The target is an L,D-TPase catalytic domain-containing protein.

Target sequence: MITRRHFLNTAAAATAGVAATSANAQGFLIPEQQLPRIVRIDRDYATGEIHVEPNNFKLYWVLGPGLAMEYSVGIGRAGLYESGDFMIQVKKEWPSWTPTPAMIERSPQSYAQFADGMEGGINNPLGARALYLFSGDRDTYLRIHGTNAPNTIGSAVSNGCVRLVNSHISDLYNRVPLNTRAVLH

Starting minibinder: MKEEVLLFLKIIKKALKKLKKKEKDKEKKKIIKKFIKKVEKIIKKVKKEPDNDKIFTQKILMKLLDILMKAIKGNMDNIDEELDEIYEIFV

All structures and binding outcomes here come from prediction, and none has been measured.

The first design makes the change L7N in the binder's helix 1, where the leucine rests against target L67. Its predicted effect is to weaken binding greatly, so the starting design remains the incumbent. N7 holds no lasting contact, probably because a polar amide is a poor partner for a leucine.

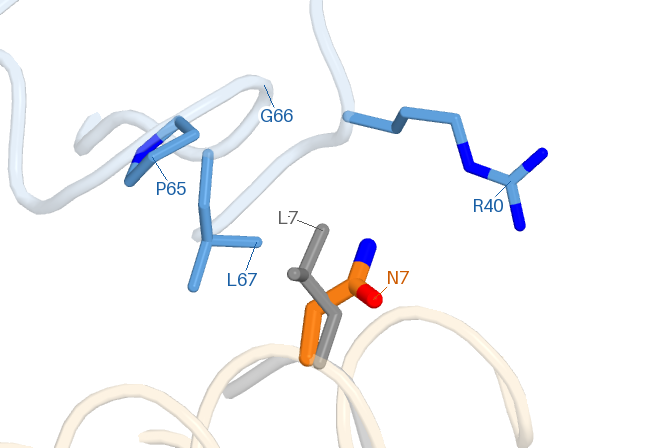
L7N near target R40, P65, G66 and L67, with the old side chain gray, the new one orange and target residues blue. These views use one predicted model apiece and draw its polar contacts as dashes; only those that persist from model to model count as bonds in the text.

K54E/E88K changes a loop lysine that grazes target L8 and a helix 4 glutamate that grazes target M1. Set against the incumbent, this variant is a weaker predicted binder and is dropped. E54 forms a salt bridge with target R37, binder I55 meets target E32, and K88 has no steady partner. These contacts do not explain the loss.

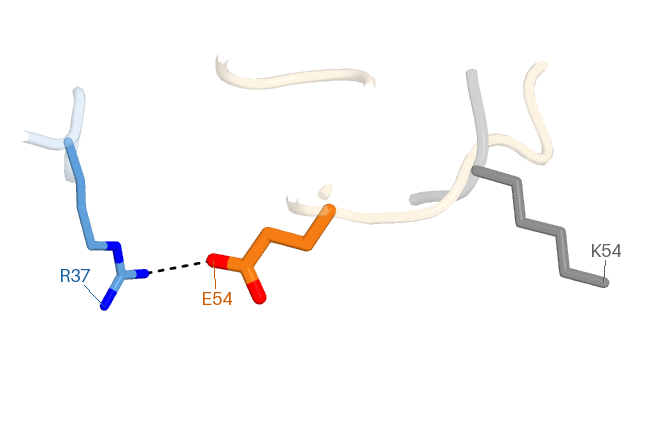
K54E and target R37, with the old binder laid onto the new pose.

L65F replaces a helix 3 leucine that lies against target L63 and R175. Predicted affinity falls far below the incumbent's. The variant cannot be placed on the target with confidence, which suggests that the site lacks room for an aromatic ring.

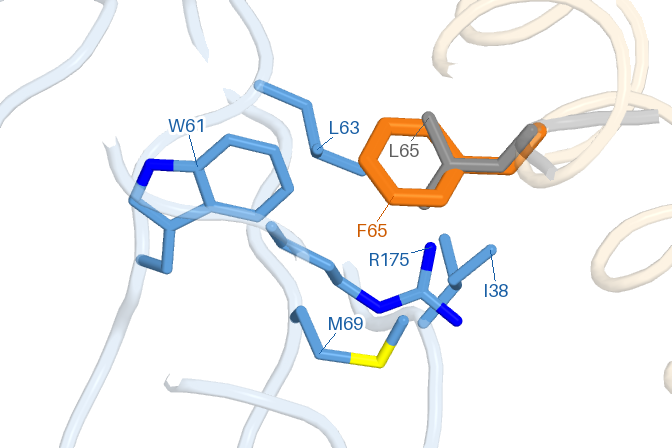
L65F laid onto the earlier pose, with target I38, W61, L63, M69 and R175.

E3R reverses a helix 1 charge that only brushes target R40. The change weakens predicted binding and is not kept. The pose shifts, and R3 sits close to R40, where repulsion between the arginines is a likely cost.

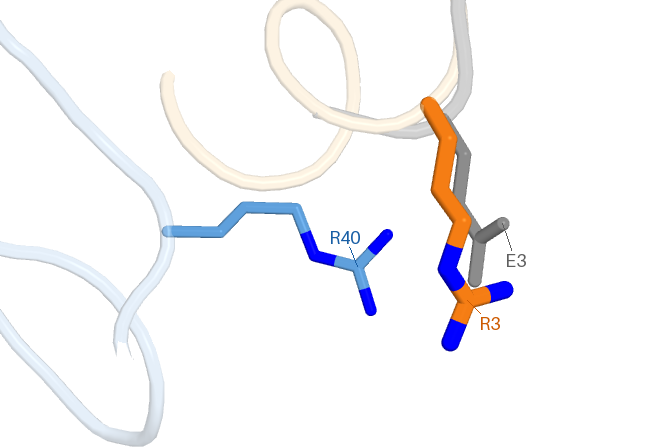
E3R beside target R40.

E88I puts a hydrophobic residue in place of the glutamate near target M1. The variant is modelled as a weaker binder than the incumbent. I88 skims target I2 and binder F56 gains contact with target L8, leaving the decline without a clear cause.

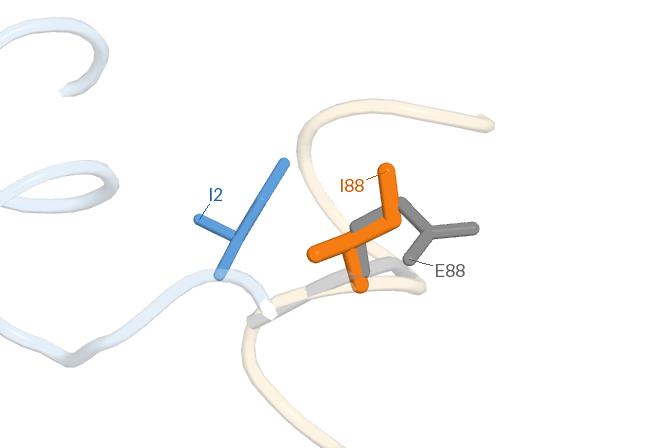
E88I and target I2, with the old binder laid onto the new pose.

E49W/L65Y changes a loop glutamate salt-bridged to target R4, along with the leucine against target L63 and R175. Computed affinity declines steeply. W49 leans on R4 without the charge pairing. Y65 keeps the leucine's partners and hydrogen-bonds to target W61, but binder M69 loses target W61 and R175. Crowding by the ring would agree with L65F, though either change could contribute.

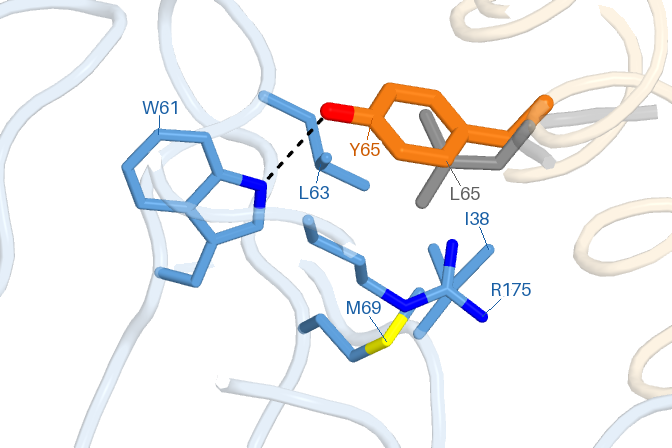
L65Y among target I38, W61, L63, M69 and R175.

Q58F replaces a helix 3 glutamine that lies along target R37 and I38 and hydrogen-bonds to the I38 backbone. The predicted result is much weaker binding. No reliable pose emerges. A phenyl ring cannot make that hydrogen bond, which may anchor the helix to the target's strand.

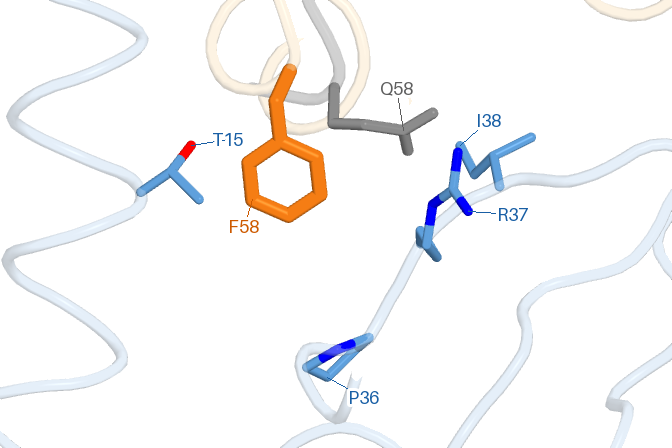
Q58F laid onto the earlier pose, with target T15, P36, R37 and I38.

D53T/F90Y alters a loop aspartate with no steady target partner and a helix 4 phenylalanine just within reach of target R4. Against the incumbent, this is a weaker predicted binder. Neither new residue holds a target contact, so the interface offers little explanation.

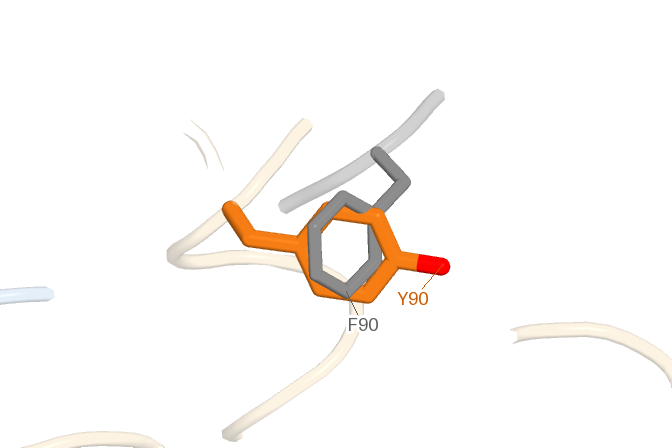
F90Y, with the old binder laid onto the new pose and no target residue close enough to draw.

F8S changes a helix 1 phenylalanine nestled among target I38, L63 and L67. Expected affinity drops sharply. The binder no longer settles into a dependable pose, probably because a small, polar serine leaves this hydrophobic patch uncovered.

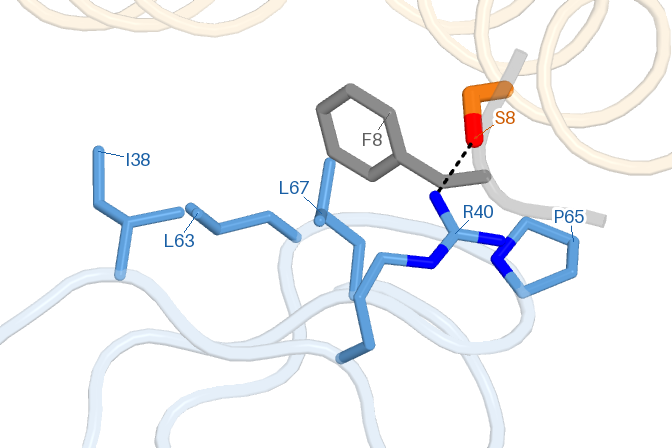
F8S with target I38, R40, L63, P65 and L67.

D53M/E88L makes hydrophobic residues of the unpartnered aspartate and the glutamate near target M1. The pair weakens binding in the prediction, and the starting design stays the incumbent. Neither side chain engages the target. Every design replacing E88 has fared worse, so it may help the binder's own helix or charge balance, but the contacts cannot confirm this.

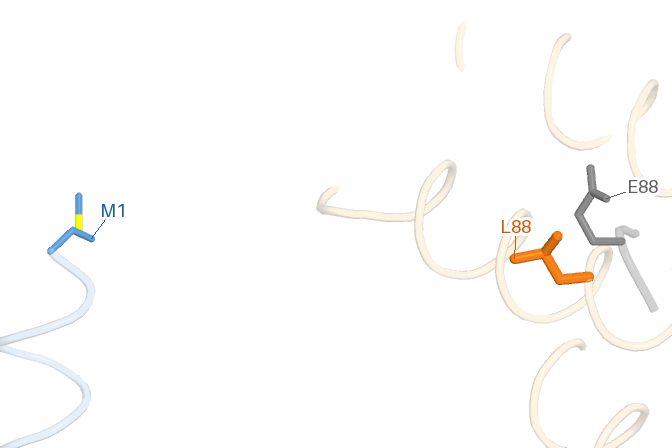
E88L near target M1.

L65V/M69T changes neighbours on helix 3: the leucine against target L63 and R175, and the methionine against target W61 and R175. This variant is a stronger predicted binder and becomes the incumbent. V65 touches target I38, M69 and R175, and its backbone hydrogen-bonds to R175. T69 also touches and hydrogen-bonds to R175. Binder I11 and L68 now reach target L63, and binder I72 reaches target W61. Shorter side chains plausibly let the helix sit closer, consistent with the poor showing of rings at 65, but neither change can be credited alone.

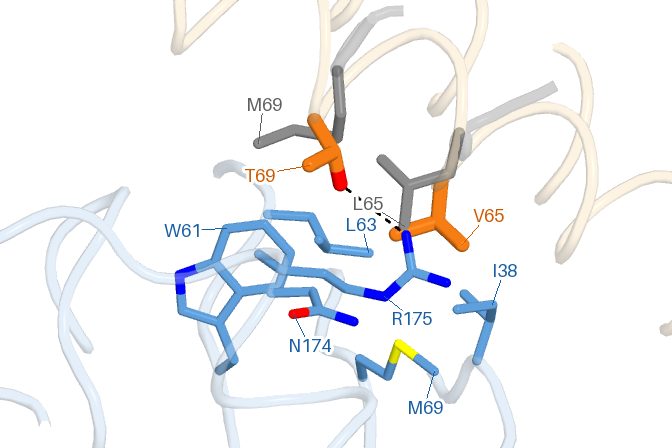
L65V/M69T with target I38, W61, L63, M69, N174 and R175.

E4W/I72V, made on this new incumbent, replaces a helix 1 glutamate lying against target R40 and L67 and the helix 3 isoleucine on target W61. Predicted affinity suffers a large decline. W4 contacts target I38, V39 and R40, while V72 has no steady partner. The pose shifts, binder E3 loses a salt bridge to R40, and binder I11 leaves target L63 and G64. The tryptophan may displace helix 1 and the valine may be too short, but their effects cannot be separated.

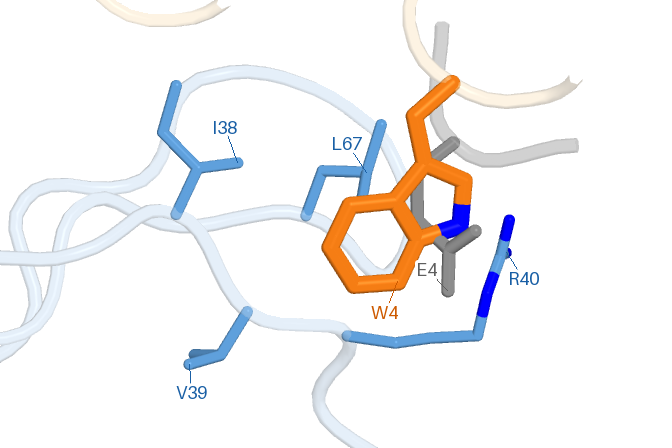
E4W with target I38, V39, R40 and L67.

M62F replaces a helix 3 methionine that touches target I38 and M69. The change greatly weakens modelled binding. F62 keeps those partners and adds target P36 and R37, yet binder I11 loses target L63, V65 no longer rests against target R175, and the hydrogen bond from T69 to R175 disappears. The rigid ring seems to gain local contact at the expense of the wider fit.

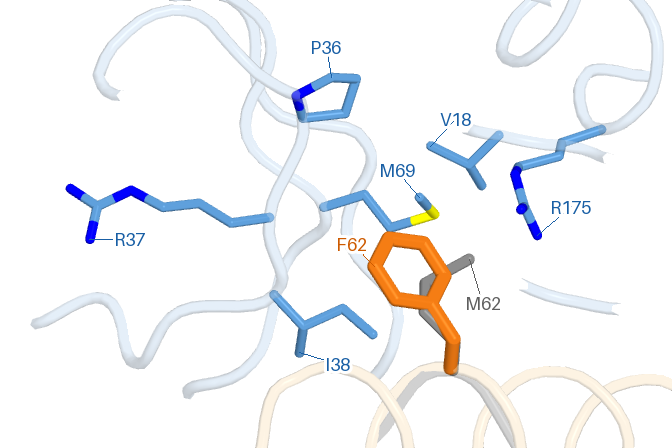
M62F with target V18, P36, R37, I38, M69 and R175, the old binder laid onto the new pose.

L68F enlarges a helix 3 leucine that touches target L63. Compared with the incumbent, the variant is predicted to bind more strongly, and it takes over, carrying L65V/M69T with it. F68 spans target L63 and W61. This spot apparently has room for a ring, which covers more hydrophobic surface and gains an aromatic neighbour.

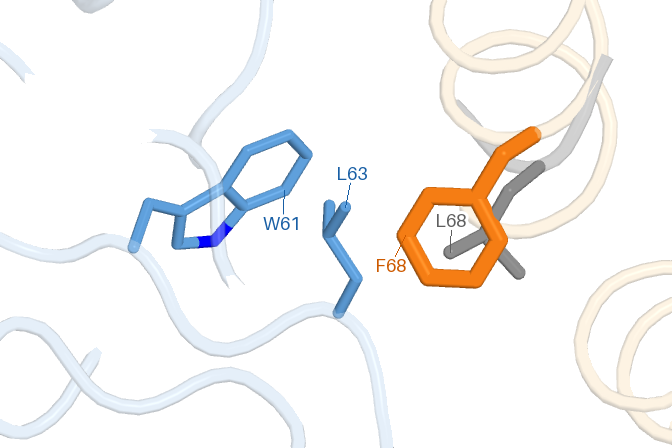
L68F with target W61 and L63.

L61I swaps a helix 3 leucine on target I38 for its isomer. Computed affinity ends up far below the incumbent's. I61 still touches I38, and binder E4 gains a salt bridge to target R40. However, E4 leaves target L67, V65 leaves target M69, and Q58 loses its hydrogen bond to the I38 backbone. Branching nearer the main chain may disturb how the helix seats.

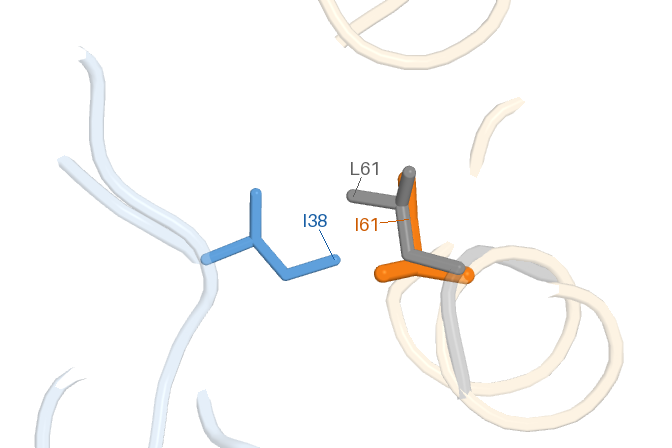
L61I and target I38, with the old binder laid onto the new pose.

Q58S/F68N changes the glutamine that touches target R37 and bonds to the I38 backbone, together with the ring on target W61 and L63. The predicted effect is a severe weakening, and the incumbent stands. The variant has no trustworthy pose. Serine is probably too short for the hydrogen bond and asparagine too polar for the patch, though either could account for the loss.

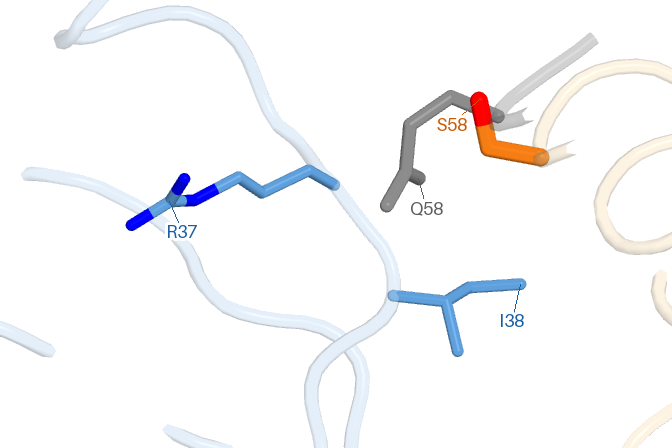
Q58S with target R37 and I38.

The best design overall is L65V/L68F/M69T, which has a confidently modelled interface and is predicted to bind far better than the start.

Final sequence: MKEEVLLFLKIIKKALKKLKKKEKDKEKKKIIKKFIKKVEKIIKKVKKEPDNDKIFTQKILMKLVDIFTKAIKGNMDNIDEELDEIYEIFV

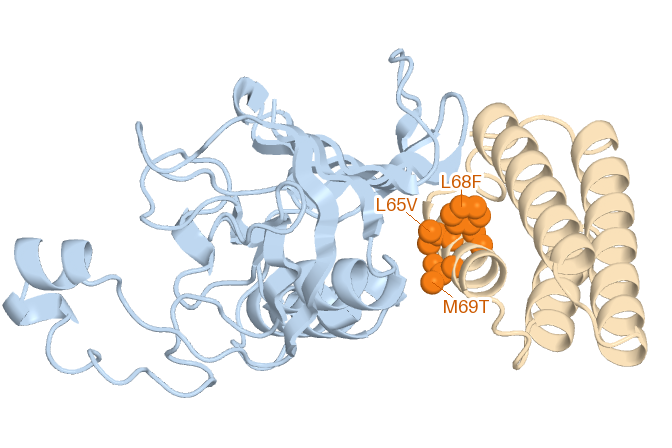
The final complex, with the target pale blue, the binder pale orange and side chains that differ from the start as orange spheres.

The predictions favor a binder that covers target I38, W61, L63 and L67 with closely fitted hydrophobic side chains from helices 1 and 3. On the binder, that means L7 and F8 over L67 and its surroundings, leucine at 61, flexible methionine at 62 and an aromatic ring at 68, supported by I11 and I72. Polar contacts frame this patch: Q58 bonds to the target I38 backbone, E3 pairs with target R40, and the compact V65/T69 pair joins D66 around target R175.

The same predictions argue against rings at binder positions 58, 62 and 65, isoleucine at 61, small polar residues on the hydrophobic patch, and positive charge facing target R40. The tested changes at outlying positions 53, 54, 88 and 90 bring no predicted benefit, and a new local contact does not appear to pay when it unseats the rest of the interface.